# Exploring the interface of a DegU minibinder

The starting design is a 66-residue minibinder that lays three helices against the transcriptional regulatory protein DegU from Alphaproteobacteria. All structures and effects on binding described here are computed, and none has been tested experimentally.

Target sequence: MPDISVAFADDHPVFLTGVCQLFSALEGFTVVASGKTAQDIVKIARSVKPDIIVIDLNMPGVIIEAIAKVATEHSHTKMVAFTASSNKDTAISALEAGVLGYVLKGSTLEELADAVRQVHMGDTYLSPSVSANVVAGLRQQARYRTMERVRFSKREEDVLRLLLRGSTNREIADGLSLQEKTVKHYMSVLIQKLDVRNRVEVVLAAQELASSGALTGTSKMN

Starting binder: QDFFAEDDDAFFGEFLRYRYLRGGGRAEDPEAALDAIFRDIQAMSDEELLALFAEYLRARAEARRR

In silico complex, binder last:
């Protein structure tokens, strides 16, 4: 099998030289180019056409635009981010733009090499802490959508709104002209509908619904 | 309104569409099918959800090549 052709882009010259040397010593890889700016990754993709560009996200230029341009116009070349940032928004922006690997600079050379091999074969790779953040984000979005679609009766919504204001069961009962026992019954129904374990979790779920505008008569509850 | 064109996170909306179509996209009640997908995402193991997300990213990259 031919070697994987790899280019590196990073604006830190000692680091760039070092990673190129280390990768050149690995079996199965040929380092074919290096660059120092976002514009360089586009030039490399266009002229050198490597299999993989390993990219530091913290370089001069508009890196997200450059990534998107390579992903759209030079699809043979796949991209791996190799960066210090584990920040969720940075990782999602890079993935949206078209990187298929996201490796933290604190990782081993072996992890980076494995990521490059996986991306070359058409898979994706995320360093463990980045993948944990992505999983958490996906689950949170699914939970928000689930909560937006839960149907509540008018009384259930009234109870939720008073609960958001910090009302006790007695205060809710007084405010809605109900017996406190009836409010406790509604609390049990809300626990079941929201698939939570207790009153505290009902409050947390209700706060999420209020933030999304899913409660009747509440479009923004900041 | 277009159920898949939600704007609070276009990236998540595209991921949901992918998941729905991967399941065949022929549900008699598409809204119920999406509710099931939301529950599945919340219930999946970390490994399963990452594998599905990776599959989506790969499919998205292939579609960009045209």
């Amino acid at each position: 099998m031919p070697d994987i052709s790899v280019a590196f882009a990073d604006d830190h010259p000692v680091f760039l030289t070092g990673v190129c040397q280390l990768f050149s010593a690995l079996e199965g890889f040929t380092v074919v180019a290096s660059g120092k700016t976002a514009q360089d990754i586009v030039k490399i993709a266009r002229s050198v056409k490597p299999d993989i560009i390993v990219i530091d996200l913290n370089m001069p230029g508009v890196i997200i635009e450059a990534i998107a341009k390579v992903a759209t116009e030079h699809s043979h070349t796949k991209m791996v981010a190799f960066t210090a940032s584990s920040n969720k928004d940075t990782a999602i922006s890079a993935l949206e733009a078209g990187v298929l690997g996201y490796v933290l600079k604190g990782s081993t050379l072996e992890e980076l090499a494995d990521a490059v091999r996986q991306v070359h074969m058409g898979d994706t790779y995320l360093s463990p802490s980045v993948s944990a953040n992505v999983v958490a984000g996906l689950r949170q979005q699914a939970r928000y959508r689930t909560m937006e679609r839960v149907r509540f009766s008018k009384r259930e919504e009234d109870v939720l709104r008073l609960l958001l204001r910090g009302s006790t069961n007695r205060e809710i009962a007084d405010g809605l002209s109900l017996q406190e026992k009836t409010v406790k019954h509604y609390m049990s129904v809300l626990i079941q509908k929201l698939d939570v374990r207790n009153r505290v979790e009902v409050v947390l779920a209700a706060q999420e619904l209020a933030s999304s505008g899913a409660l009747t008569g509440t479009s923004k509850m900041n | 309104q277009d159920f898949f064109a939600e704007d609070d996170d276009a990236f998540f909306g595209e991921f949901l569409r992918y998941r729905y179509l991967r399941g065949g996209g022929r549900a008699e009640d598409p809204e119920a099918a999406l509710d099931a997908i939301f529950r599945d995402i919340q219930a999946m193991s970390d490994e399963e959800l990452l594998a599905l997300f990776a599959e989506y990213l790969r499919a998205r990259a292939e579609a960009r090549r045209r």

Binder residues F12, F15, F38, I41, L49, L50 and F53 cover a helical stretch of the target running from S131 to R149. Around them, binder D46 forms a salt bridge with target R139, and binder E31 and D35 pair with target R149. The far end of helix 3 extends toward target S75, E96 and L100.

Each round makes one replacement in the baseline, the best binder so far.

## Round 1: I41W

With I41W, the modelled interaction gets weaker, and the replacement is dropped. In helix 2, I41 rests against target A142, whereas the tryptophan variant cannot be placed reliably. A snug site over an alanine probably has too little room for an indole ring.

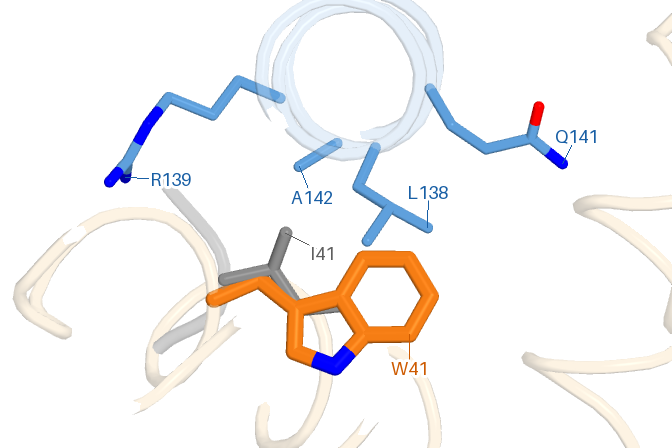
I41W beside target L138, R139, Q141 and A142, with the old side chain gray, the new one orange and target residues blue. Only one of the repeated predictions is pictured each time, with dashes for its possible hydrogen bonds; the text goes by what most predictions agree on, which may be fewer bonds.

## Round 2: L49A

L49A scores below the baseline, so leucine stays. From helix 3, it contacts target V135 and L138, and with alanine no dependable binding arrangement emerges. Shortening the side chain likely leaves a gap over this hydrophobic patch.

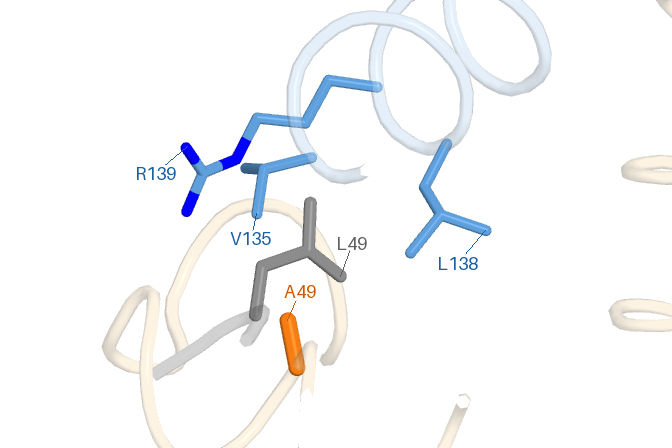
L49A with target V135, L138 and R139.

## Round 3: E31Y

E31Y weakens the modelled interaction and is discarded. The helix 2 glutamate lies against target R149, making a salt bridge and a backbone hydrogen bond. The variant's placement is uncertain, but losing the charge that complements arginine is a plausible cause.

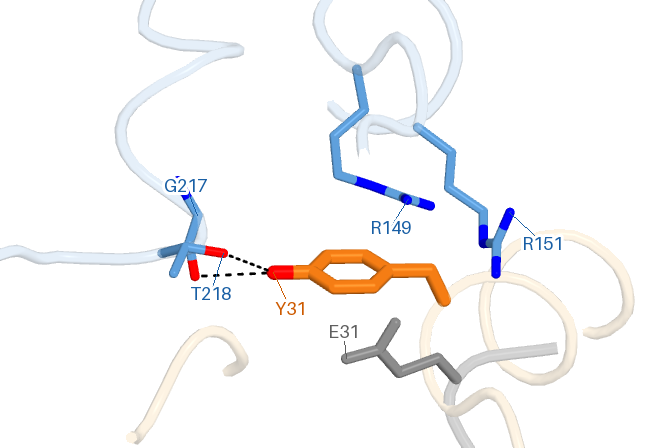
E31Y near target R149, R151, G217 and T218.

## Round 4: D46E

D46E scores about level with the baseline and is not kept. This helix 3 position still touches target V135 but loses its salt bridge to R139. Elsewhere, binder D8 pairs with target K88 while nearing the like-charged D89, binder F11 gains target L95, and binder F12 loses target A142. These shifts may offset one another.

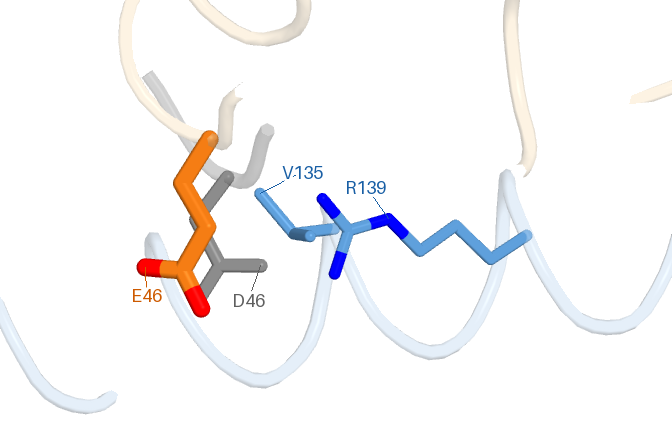
D46E alongside target V135 and R139.

## Round 5: Q42M

Q42M leaves the modelled interaction essentially unchanged, so glutamine remains. In helix 2, Q42 touches target R143 and hydrogen-bonds to T146. Methionine gives up that bond but lies against both residues and target A142, suggesting that packing can compensate. Binder R64 also settles against target A97, while binder R58 leaves target G122.

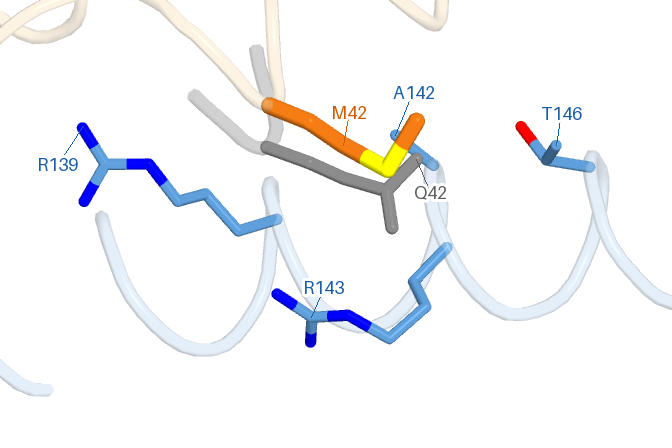
Q42M among target R139, A142, R143 and T146.

## Round 6: E6Q

E6Q makes no appreciable difference, and the baseline stands. E6 sits in a loop without a lasting target contact, and glutamine only grazes target R145. The charge here seems to matter little.

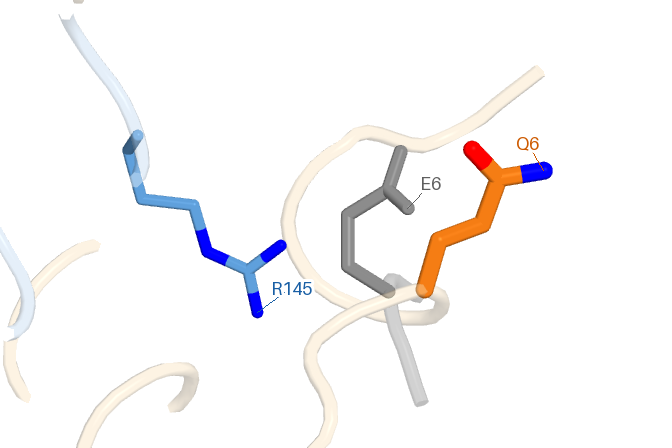
E6Q and target R145.

## Round 7: R64I

R64I roughly ties with the baseline and is set aside. The helix 3 arginine hydrogen-bonds to the backbone of target E96 and A97. Isoleucine instead meets target T72, and binder F53 gains contact with target L95. New nonpolar contacts may make up for the lost bonds.

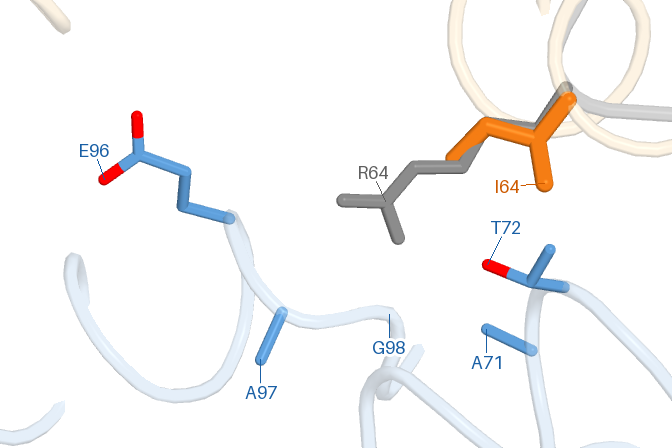
R64I with target A71, T72, E96, A97 and G98.

## Round 8: A32Q

The modelled interaction holds steady with A32Q, which is not adopted. The helix 2 alanine just brushes target R149, and glutamine finds no consistent partner. Neighbouring binder E31 loses its salt bridge to target R149, so that bridge alone may not explain the E31Y result.

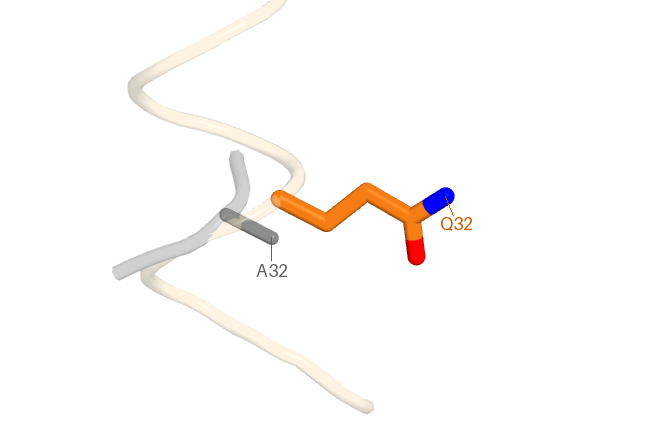
A32Q, with no target residue near enough to be drawn.

## Round 9: Q42S

Q42S scores below the baseline and is rejected. Glutamine reaches target R143 and T146, but the serine variant has no well-defined position on the target. Since methionine is tolerated here, length appears to matter more than the ability to hydrogen-bond.

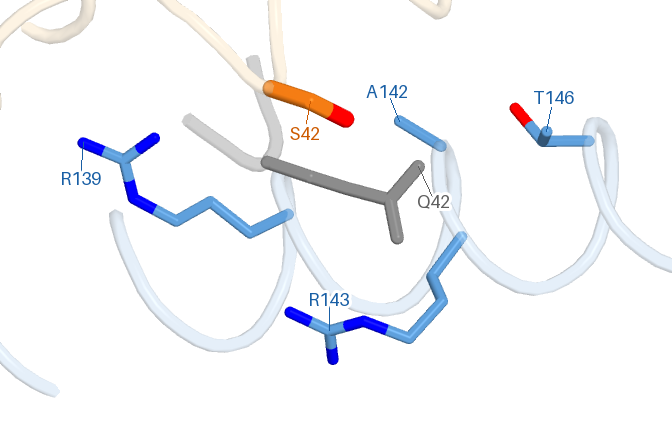
Q42S facing target R139, A142, R143 and T146.

## Round 10: D46I

D46I makes the modelled interaction much weaker, so aspartate stays. D46 contacts target V135 and pairs with R139, while isoleucine yields no trustworthy complex. Glutamate loses that salt bridge without penalty, so the likelier requirement is an acidic or polar side chain. A β-branched hydrophobic residue may also fit poorly at the start of helix 3.

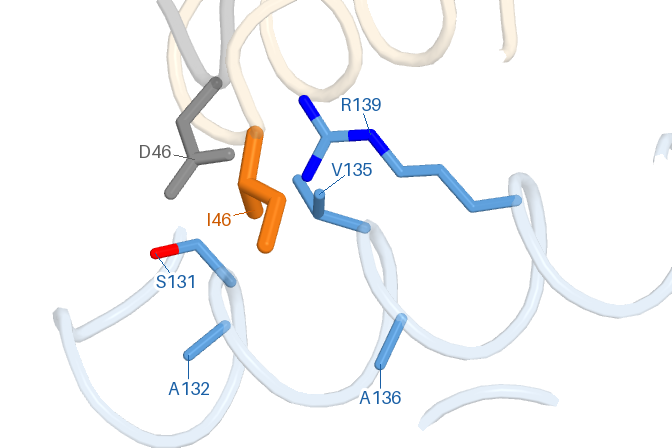
D46I laid onto the earlier design's pose, with target S131, A132, V135, A136 and R139.

## Round 11: R65L

R65L scores on a par with the baseline and is not retained. Late in helix 3, leucine preserves the contact with target S75 and removes a positive charge near target K78. Binder F53 gains target L95, but binder E6 approaches the like-charged target E148. Any relief of repulsion is apparently small or offset.

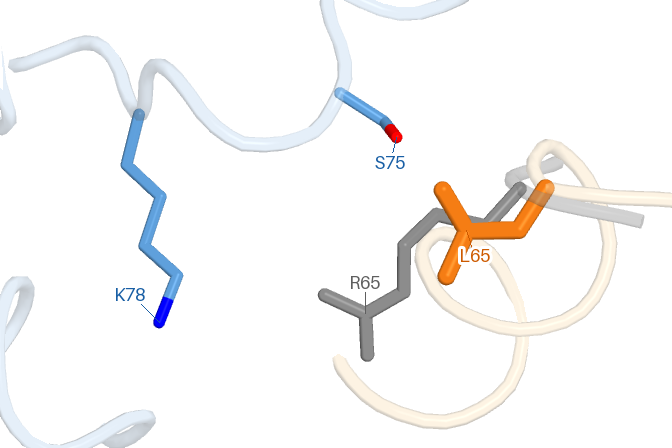
R65L next to target S75 and K78.

## Round 12: F3Y

With F3Y, the modelled interaction is much as before, and phenylalanine stays. Neither ring holds a steady target contact from this loop. A salt bridge appears between binder D7 and target R145, without evident benefit.

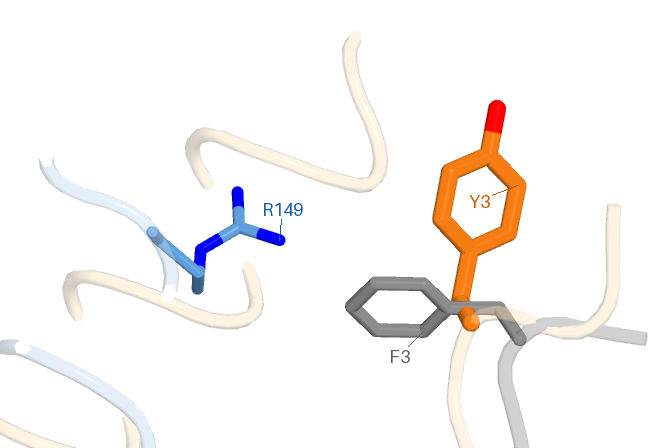
F3Y shown with target R149.

## Round 13: R58K

R58K scores about the same as the baseline, which keeps its arginine. Both side chains reach from helix 3 to target G122, but lysine lacks the salt bridge to target D123. Binder F53 again picks up target L95, so the bridge may be either dispensable or compensated.

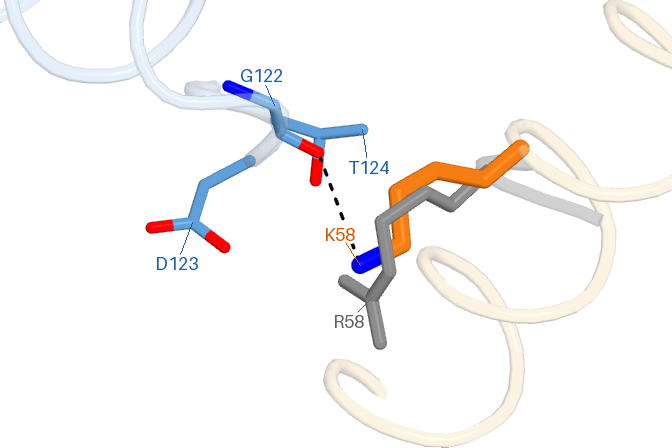
R58K by target G122, D123 and T124.

## Round 14: A54P

The modelled interaction weakens with A54P, and the replacement is abandoned. Alanine sits against target T124, whereas the proline variant's placement is unreliable. Proline lacks the backbone amide hydrogen used in helical bonding and probably distorts the middle of helix 3.

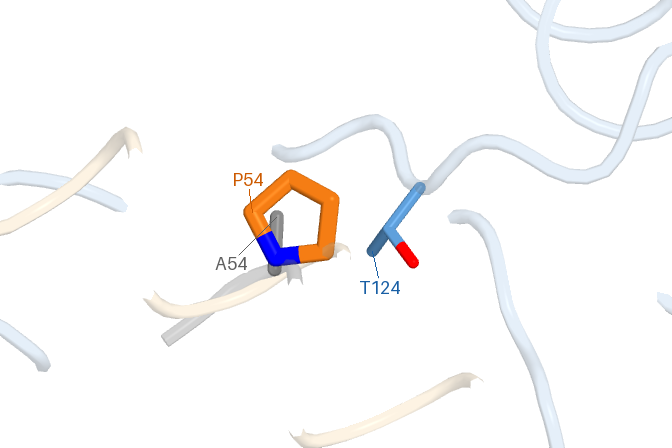
A54P opposite target T124.

## Round 15: F38L

F38L scores far above the baseline and is carried forward. In helix 2, phenylalanine contacts target A142, R145 and R149, while leucine keeps A142 and R145 and lets go of R149. A lost contact does not itself explain the gain. One possibility is that the smaller, still hydrophobic side chain lets the helices sit together more comfortably.

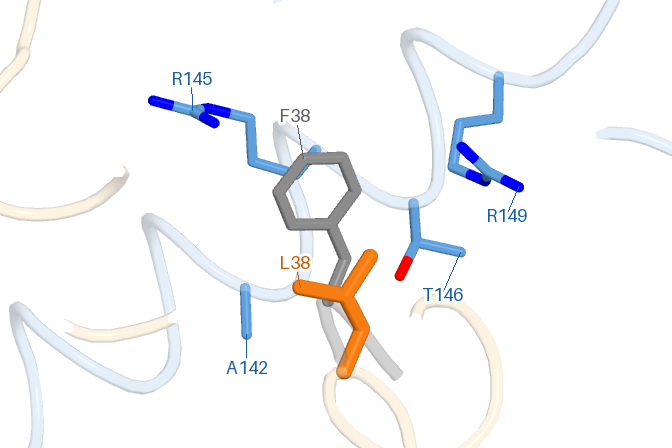
F38L amid target A142, R145, T146 and R149.

## Round 16: A10S

Added to the F38L baseline, A10S makes the modelled interaction stronger and is also kept. The loop alanine has no persistent target contact, but serine hydrogen-bonds to target R145. Its small hydroxyl group, able to accept a bond from arginine, likely helps anchor the loop.

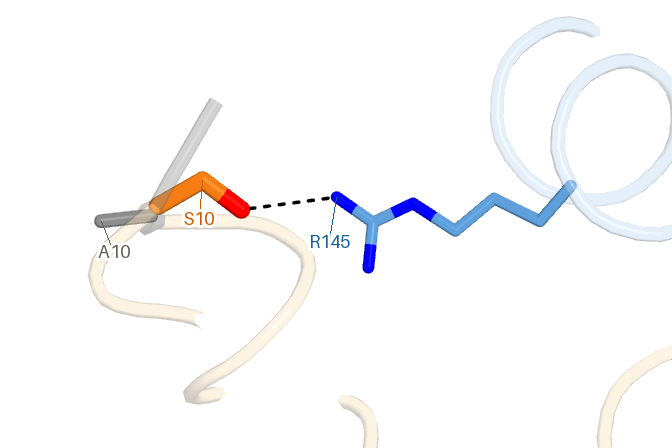
A10S beside target R145.

## Round 17: R65A

R65A scores level with the baseline carrying F38L and A10S, and is left out. Alanine only skims target S75 and removes the like charge near target K78. Together with R65L, this suggests that the side chain contributes little overall.

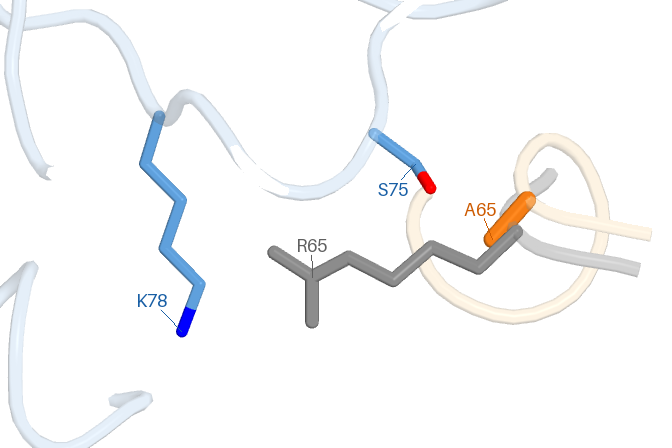
R65A with target S75 and K78.

## The resulting design

The best design combines F38L with A10S. It scores far above the starting binder, and its interface is predicted with confidence.

Final binder: QDFFAEDDDSFFGEFLRYRYLRGGGRAEDPEAALDAILRDIQAMSDEELLALFAEYLRARAEARRR

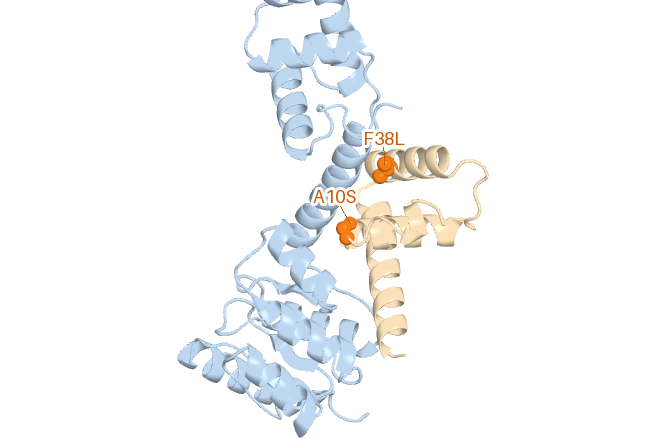
The final complex, with the target pale blue, the binder pale orange and the changed side chains, S10 and L38, as orange spheres.

## What DegU wants from a binder

The predictions favor a closely fitted hydrophobic core over target V134, V135, L138 and A142, supplied by binder F12, F15, L38, I41, L49, L50 and F53. Size appears important where it was varied: leucine is preferred to phenylalanine at 38 and to alanine at 49, and isoleucine to tryptophan at 41.

Around that core, the models favor partners for the target's arginines: a small hydrogen-bonding residue at binder position 10 for R145, an acid at 46 near R139, and glutamate over tyrosine at 31 near R149. Binder position 42 seems to need a long side chain, whether glutamine or methionine.

Binder positions 3, 6, 32, 58, 64 and 65 tolerate the replacements tried, with no predicted gain. The predictions argue against crowding or hollowing the core, shortening residue 42, putting proline in the middle of helix 3 and, above all, exchanging the acid at 46 for isoleucine.